# Fitting a helical minibinder to the sheet of a DUF503 protein

A serine stood out at this site: a small hydroxyl group on a β-sheet surface rich in valine, alanine and leucine. That surface belonged to our target, a DUF503 domain-containing protein from Actinomycetota, and charged residues lay around its rim. Every structure and binding effect described here was predicted by computation, and none was measured in a laboratory.

The target sequence: MPAFVCLIEVRLHLNDSHDLKGKRKLLHSLKAQLRQRFGASVAEVDGHDTWQRTTLVCALVGGGDVGRRADDLERHVEARCPDGCIFERDLLSLADIRG

The starting minibinder, 94 residues long: RRREFFVNLFRRLMQQRRASAASEEDEEELLEQQERDEVVLKEYLDEIAAAVAAGASSSEIKAIFDNYRNKYKDTGSEFLLFTLSVAYNKVLAM

Here is the predicted structure of the unmutated complex.
Amino acid sequence: MPAFVCLIEVRLHLNDSHDLKGKRKLLHSLKAQLRQRFGASVAEVDGHDTWQRTTLVCALVGGGDVGRRADDLERHVEARCPDGCIFERDLLSLADIRG
Amino acid sequence: RRREFFVNLFRRLMQQRRASAASEEDEEELLEQQERDEVVLKEYLDEIAAAVAAGASSSEIKAIFDNYRNKYKDTGSEFLLFTLSVAYNKVLAM
């Protein structure tokens, strides 16, 4: 009985990354893990030329446990990007988006 | 109706991406992409809704999702593919 989409905007700061190839490998691996381990939908918000910063948007769909799942997802990301992980959440229902 | 939720989600994400565009030319390109992707998204949502209303199995719903994902994997924006996935997961959770 799902009622919600939890959007999680993830802003990553890659302070020591000077290597676009390494950045892409890290992001590819991270996106795959979020999809596989958390069942998240994941997209990269444009920042192709911004080699020290990247923004991901994630979506978890579920009911009462979606907040807890979001917490787990954020901890996973934080462990892999300790220098600059900033999270913003938006919990959406069908009514909240109809405008 | 219900498809308006996902279309609005997609529009919000594309608008956010356009706000970070490097040039006016890139911004126009993203608008054109958004217009193309919206047509695809609406067709997909209508097809999913019709299948659900007809009592389609989970494998039938997955086939619709896979078809759109595969067809637009290289030509659709990342936000189109994202939104297809969110809508699919919403149906699975029902």

The binder met the target with two helices. Helix 4 lay across the sheet, over that serine, S41, while helix 1 reached the target's C-terminal region around L92 and I97. Each variant made one substitution in the working design, meaning the best binder up to that point.

## 1. F82M

With F82M, predicted affinity was much lower. The binder's F82, on helix 4, had rested in the middle of the sheet, against target L7, S41 to A43, and V57 to A59. With methionine, the binder could not be placed reliably. A flexible hydrophobic chain probably could not stand in for a broad, rigid ring, and F82 stayed.

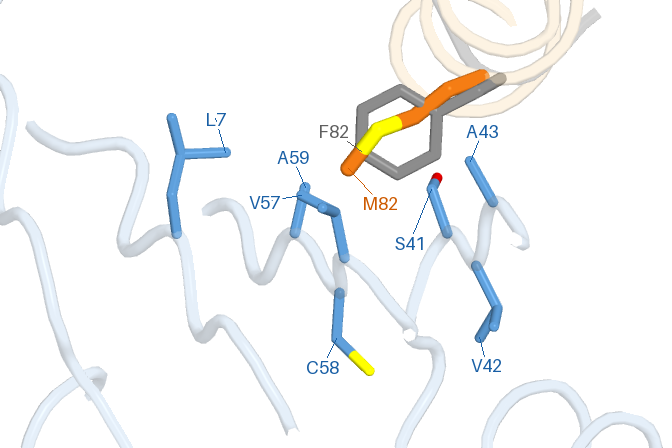
F82M, with the old side chain in gray, the new one in orange, and target residues including L7, S41, A43, V57 and A59 in blue. These views use one predicted model apiece and draw its polar contacts as dashes; a bond that most other predictions lack is treated as absent in the text.

## 2. R12P

R12P lowered predicted affinity sharply and was set aside. In helix 1, the binder's R12 had formed a salt bridge with target D90, whereas the proline variant had no dependable binding mode. Proline removes both the charge and a backbone hydrogen bond donor, so the damage may have extended to the helix itself.

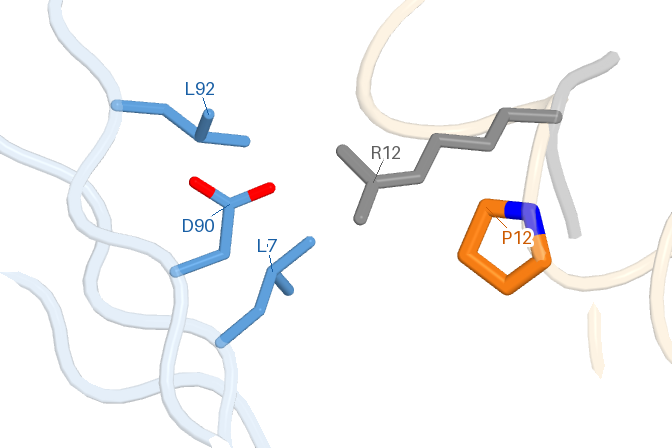
R12P, laid onto the earlier design's pose, near target L7, D90 and L92.

## 3. R2I

Predicted affinity was higher with R2I. At the start of helix 1, arginine had touched target L94 but also sat near the positive charge of target R98. Isoleucine made no persistent contact, while binder V86 gained one with target A59. Relief of charge repulsion was a plausible source of the benefit. R2I entered the working design.

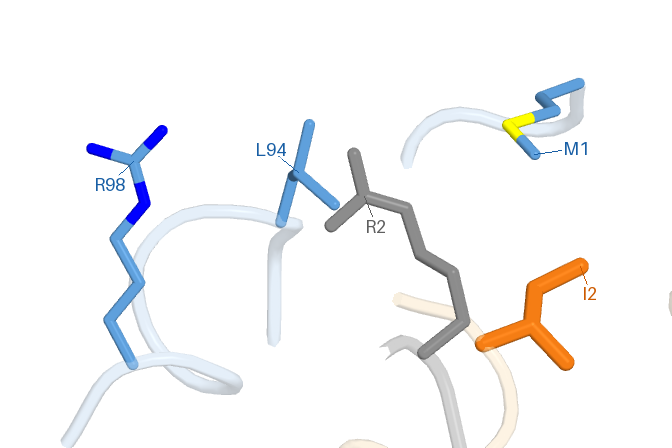
R2I beside target M1, L94 and R98.

## 4. F79Y

F79Y gave lower predicted affinity. On helix 4, the binder's F79 had leaned against target A43 and V45, and tyrosine retained only V45. The added hydroxyl made the ring longer and more polar, which may have suited this small hydrophobic patch poorly. The working design was unchanged.

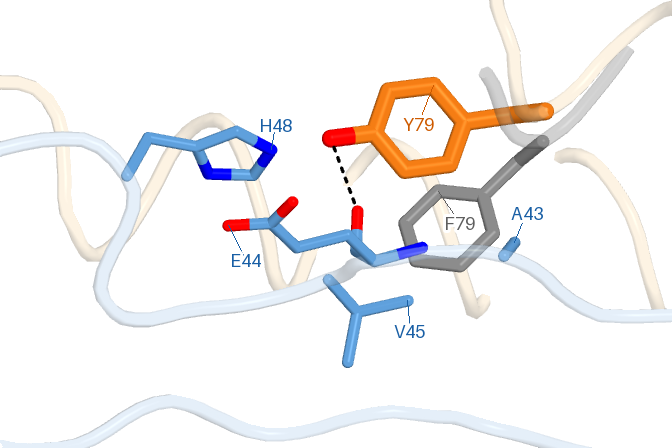
F79Y with target A43, E44, V45 and H48.

## 5. F5N

For F5N, predicted affinity fell. The phenylalanine on helix 1 had covered target V5, L92 and I97. Asparagine still touched I97 and hydrogen-bonded to its backbone, but it lost V5 and L92, and binder V86 lost target A59. The new hydrogen bond apparently did not repay the lost hydrophobic burial, so F5 remained.

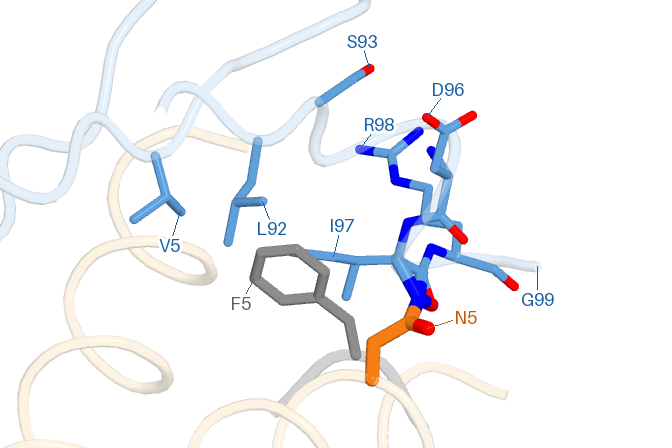
F5N among target residues including V5, L92 and I97.

## 6. E78M

The E78M variant had far lower predicted affinity and was dropped. Consider what the binder's E78 had done from helix 4: it paired with target K31, lay against A43 and E44, and hydrogen-bonded to the E44 backbone, despite that residue's like charge. Methionine left the complex without a trustworthy arrangement, probably because it offered similar length without the carboxylate.

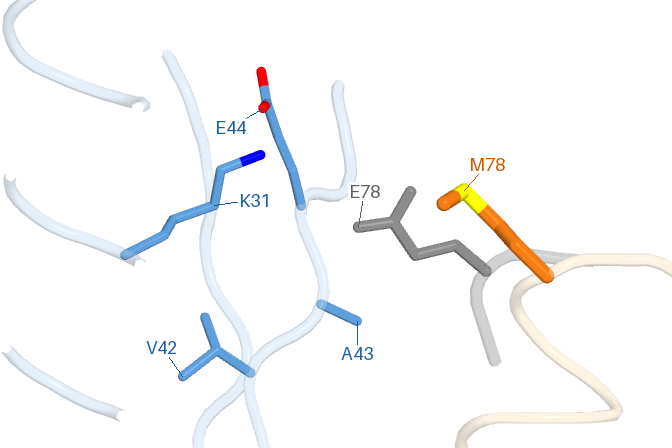
E78M next to target K31, V42, A43 and E44.

## 7. R12Y

R12Y came out lower in predicted affinity. The binder's salt bridge to target D90 disappeared, and tyrosine found no lasting partner in its place. A neutral ring seemed a poor exchange for a positive charge facing an aspartate, and the working design kept its arginine.

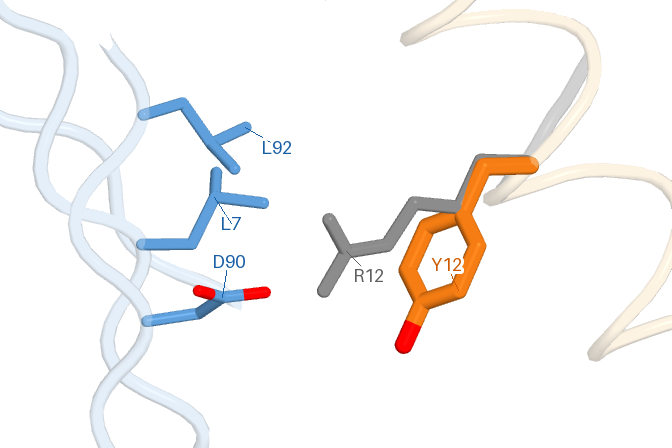
R12Y alongside target L7, D90 and L92.

## 8. N89V

Predicted affinity dropped steeply with N89V. The asparagine on helix 4 had hydrogen-bonded to target S41 and touched target V61; with valine, the binder's placement became uncertain. Putting a branched, nonpolar group beside the serine hydroxyl may have spoiled the local fit. N89 was retained.

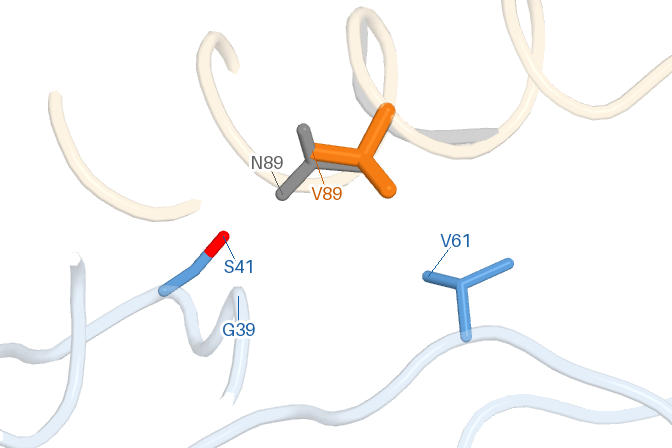
N89V, superimposed on the earlier design's pose, with target G39, S41 and V61.

## 9. F79I

With F79I, predicted affinity was much higher. Isoleucine kept the contact with target V45 and gave up A43, which by itself hardly explained the result. But look over at helix 1: binder R17 now met target H48, and binder S20 touched and hydrogen-bonded to target D46. The smaller side chain may have let the binder settle closer to this edge of the site. The working design now carried R2I/F79I.

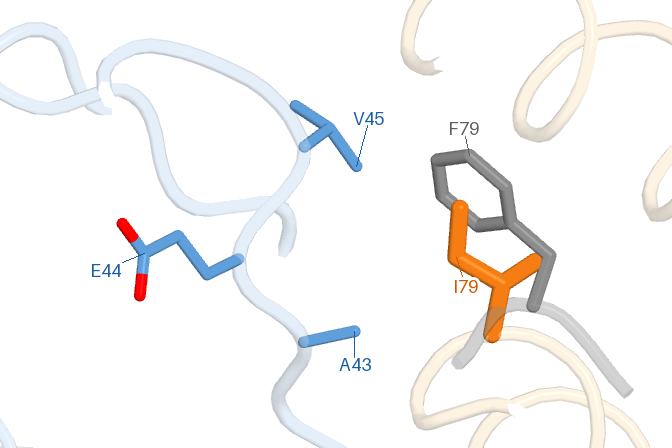
F79I beside target A43, E44 and V45.

## 10. R1H

R1H left predicted affinity about the same. The binder's first residue, just ahead of helix 1, had only grazed target I97 and R98, and histidine only grazed I97. So peripheral a position probably had little to lose, and the substitution was not carried forward.

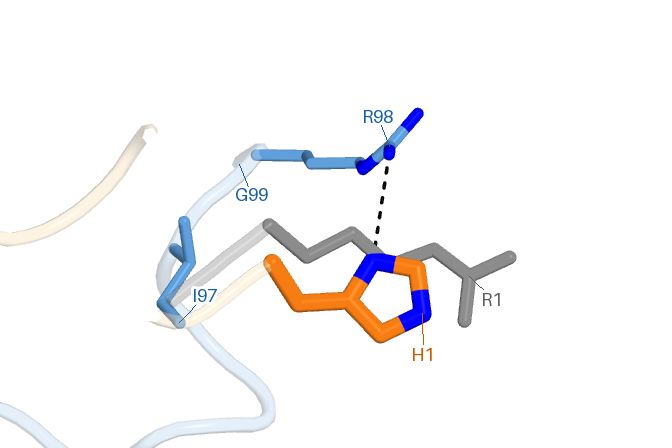
R1H near target I97, R98 and G99.

## 11. E78A

E78A made predicted affinity much lower. Alanine could supply neither the salt bridge to target K31 nor the side-chain hydrogen bond to the backbone of target E44, and no convincing complex emerged. A long neutral replacement and a short one had now fared alike, pointing to the carboxylate as the important feature. E78 stayed.

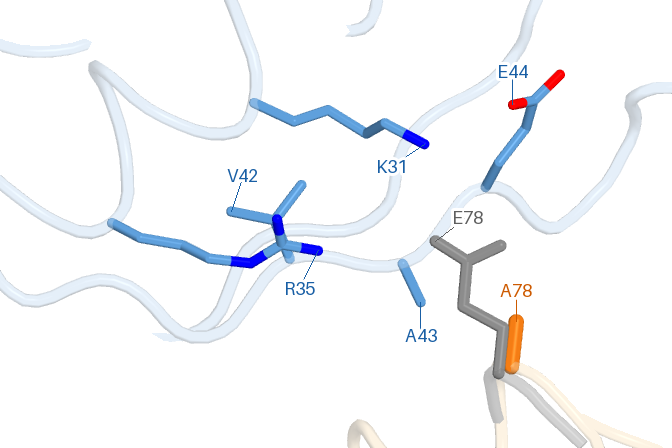
E78A with target K31, R35, V42, A43 and E44.

## 12. Q16M

Predicted affinity was essentially unchanged by Q16M. Glutamine on helix 1 had rested against target V45, whereas methionine merely brushed V45 and E9 of the target. The original contact apparently contributed little, and a more hydrophobic chain brought no advantage. The working design kept Q16.

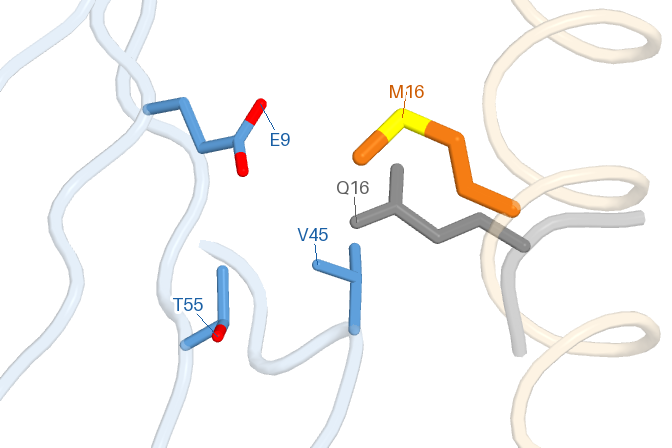
Q16M next to target E9, V45 and T55.

## 13. R12L

R12L lowered predicted affinity and was not kept. Like tyrosine, leucine gave up the salt bridge with target D90 and established no stable contact of its own. Both results suggested that the charge was useful in these designs. Because leucine suits helices well, the larger penalty for proline probably included a backbone cost.

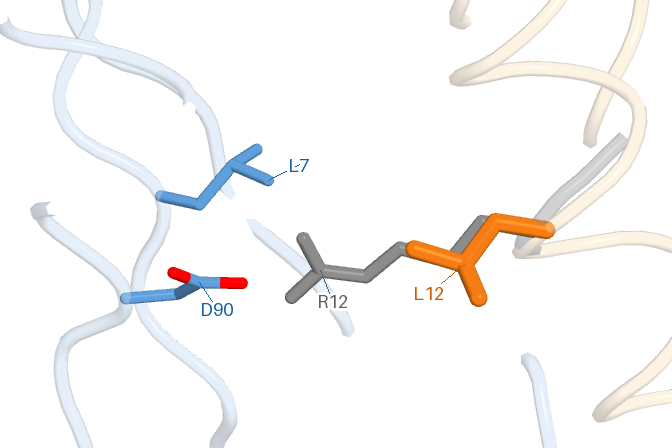
R12L alongside target L7 and D90.

## 14. Q16R

The Q16R variant roughly matched the working design in predicted affinity. Arginine preserved the contact with target V45 and added a salt bridge to target E9, but it also approached the positive charge of target R11. Attraction and repulsion may have cancelled, a reminder to read a salt bridge together with its neighbours. Q16 remained.

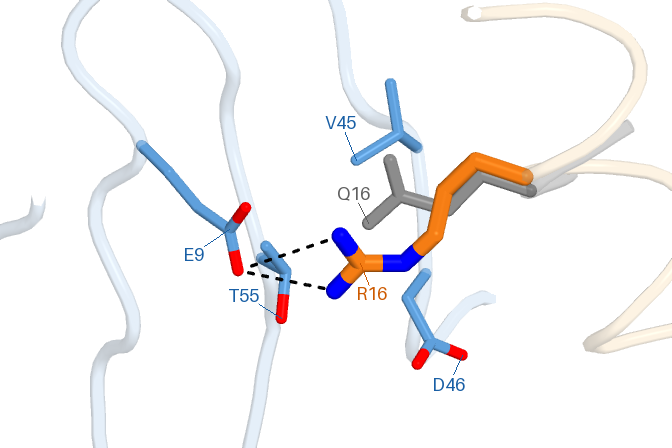
Q16R among target E9, V45, D46 and T55.

## 15. V86E

Predicted affinity was far lower with V86E. The valine on helix 4 had nestled against target V5 and A59, and glutamate left the binder without a well-defined position. Burying a carboxylate among nonpolar side chains strips away its water without offering a partner, which likely explained the loss. The variant was discarded.

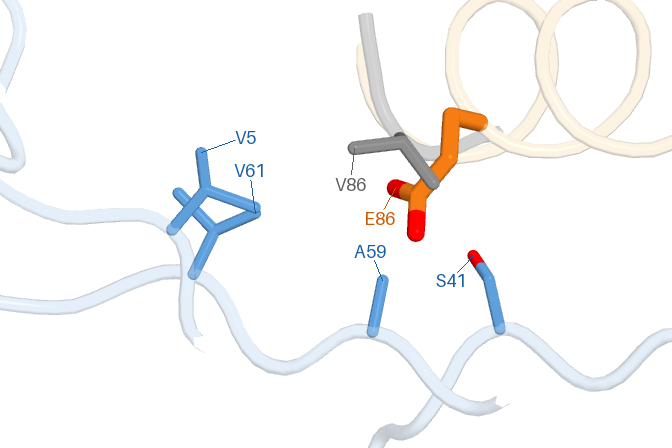
V86E with target V5, S41, A59 and V61.

## 16. I79E

I79E brought a large fall in predicted affinity. The binder's isoleucine had sat against target V45, while the glutamate variant could not be docked with confidence. Its charge faced a hydrophobic patch and may also have been repelled by nearby target E44. Of the side chains tried here, the compact nonpolar one fared best, and it stayed.

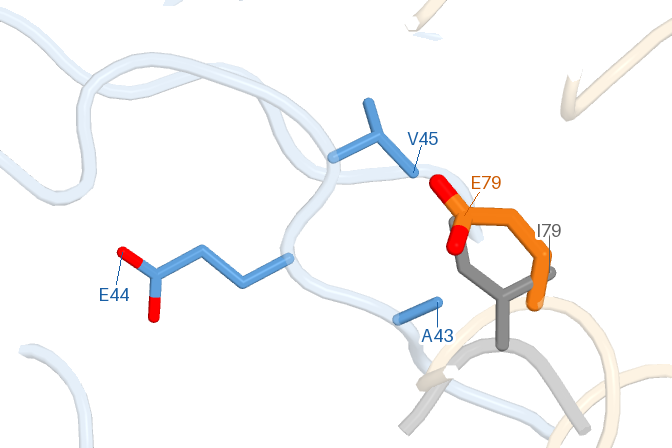
I79E near target A43, E44 and V45.

## 17. N89S

N89S made little difference to predicted affinity and was not adopted. In this working design, binder N89 touched target V61 but no longer showed its hydrogen bond to target S41, and serine kept the V61 contact. Set beside the earlier valine result, this suggested that polarity or shape mattered more than that particular bond.

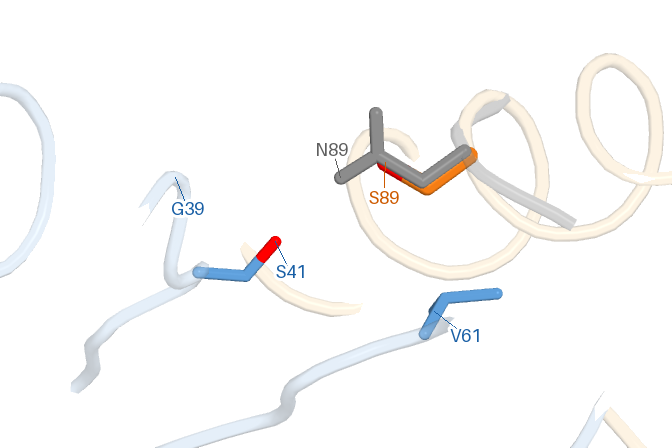
N89S beside target G39, S41 and V61.

## 18. K90L

K90L raised predicted affinity. Near the end of helix 4, lysine had only skimmed target V61 and L94; leucine settled against both and reached target I97, plausibly a better match for that hydrophobic cluster.

Contacts shifted elsewhere too. Binder I2 met target R98, binder L13 met target V45, and binder E78 added a salt bridge to target R35. Meanwhile, binder F5 and V86 both lost target V5, and binder R12 lost its bridge to target D90. The gain may therefore have reflected the whole adjustment. K90L joined the working design.

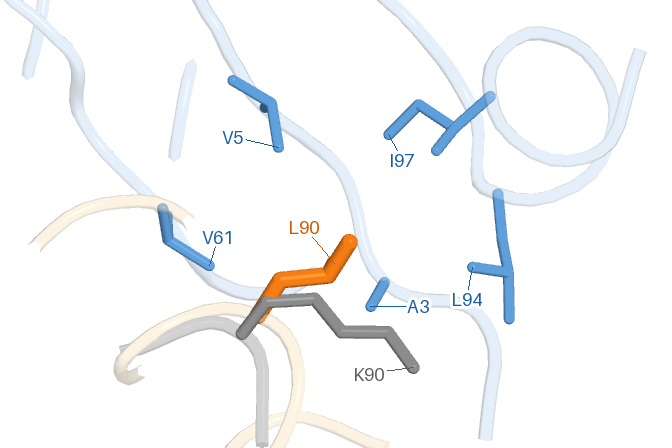
K90L among target A3, V5, V61, L94 and I97.

## 19. F5W

With F5W, predicted affinity held about level. Tryptophan preserved the contacts with target L92 and I97 and extended to target L7. Binder I2 gained target I97, while binder L13 lost target V45. There seemed to be room for a larger ring but no clear reward for it, so F5 stayed.

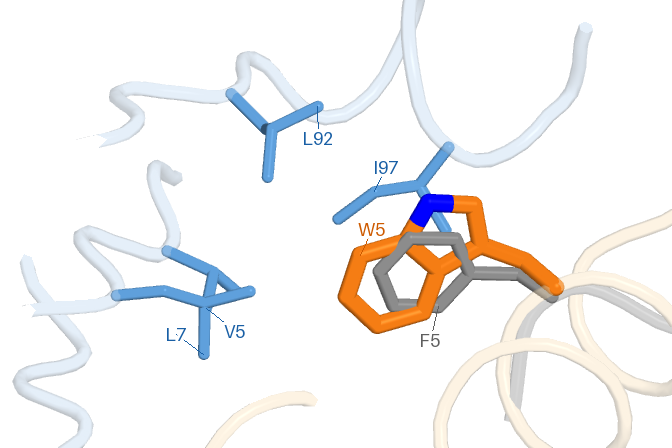
F5W with target V5, L7, L92 and I97.

## The resulting design

The best design of the series carried R2I/F79I/K90L, and its predicted affinity was much higher than that of the start, with a confidently modelled interface.

Its sequence: RIREFFVNLFRRLMQQRRASAASEEDEEELLEQQERDEVVLKEYLDEIAAAVAAGASSSEIKAIFDNYRNKYKDTGSEILLFTLSVAYNLVLAM

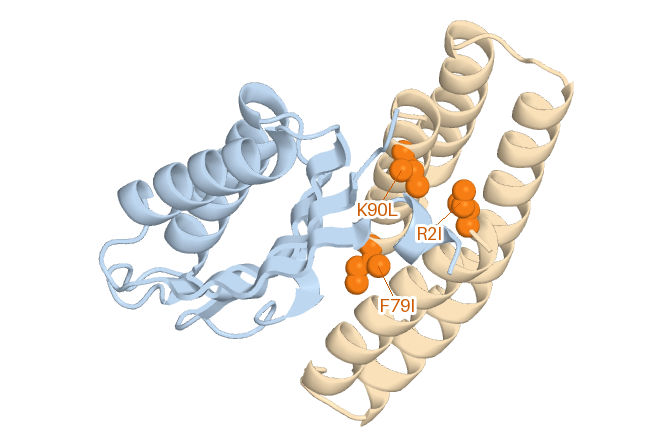
The whole final complex, with the target in pale blue, the binder in pale orange, and the R2I/F79I/K90L side chains as orange spheres.

## What this target wanted from a binder

The predictions favored a hydrophobic face on binder helix 4, sized to the surface beneath it. That meant an aromatic F82 over the middle of the target's sheet, a compact I79 against target V45, a nonpolar V86 at target A59, and L90 among target V61, L94 and I97. Methionine at binder position 82 and glutamate at 79 or 86 were strongly disfavored, and rings at 79 did less well than isoleucine.

Around that face, the predictions favored well-placed polar groups. Binder position 78 needed its carboxylate, facing target K31, R35 and the E44 backbone. Near target S41, which hydrogen-bonded to binder S85, position 89 accepted asparagine or serine, while valine was costly.

On helix 1, the predictions favored an aromatic residue over asparagine at position 5, and isoleucine over arginine at position 2, near target R98. Arginine outperformed every replacement tried at position 12, although its bridge to target D90 was absent from the final model. Binder positions 1 and 16 were indifferent to the substitutions tried. The things to avoid, by these predictions, were charge on the hydrophobic patches, positive charge beside target R98, proline within helix 1, and loss of the binder's E78 carboxylate.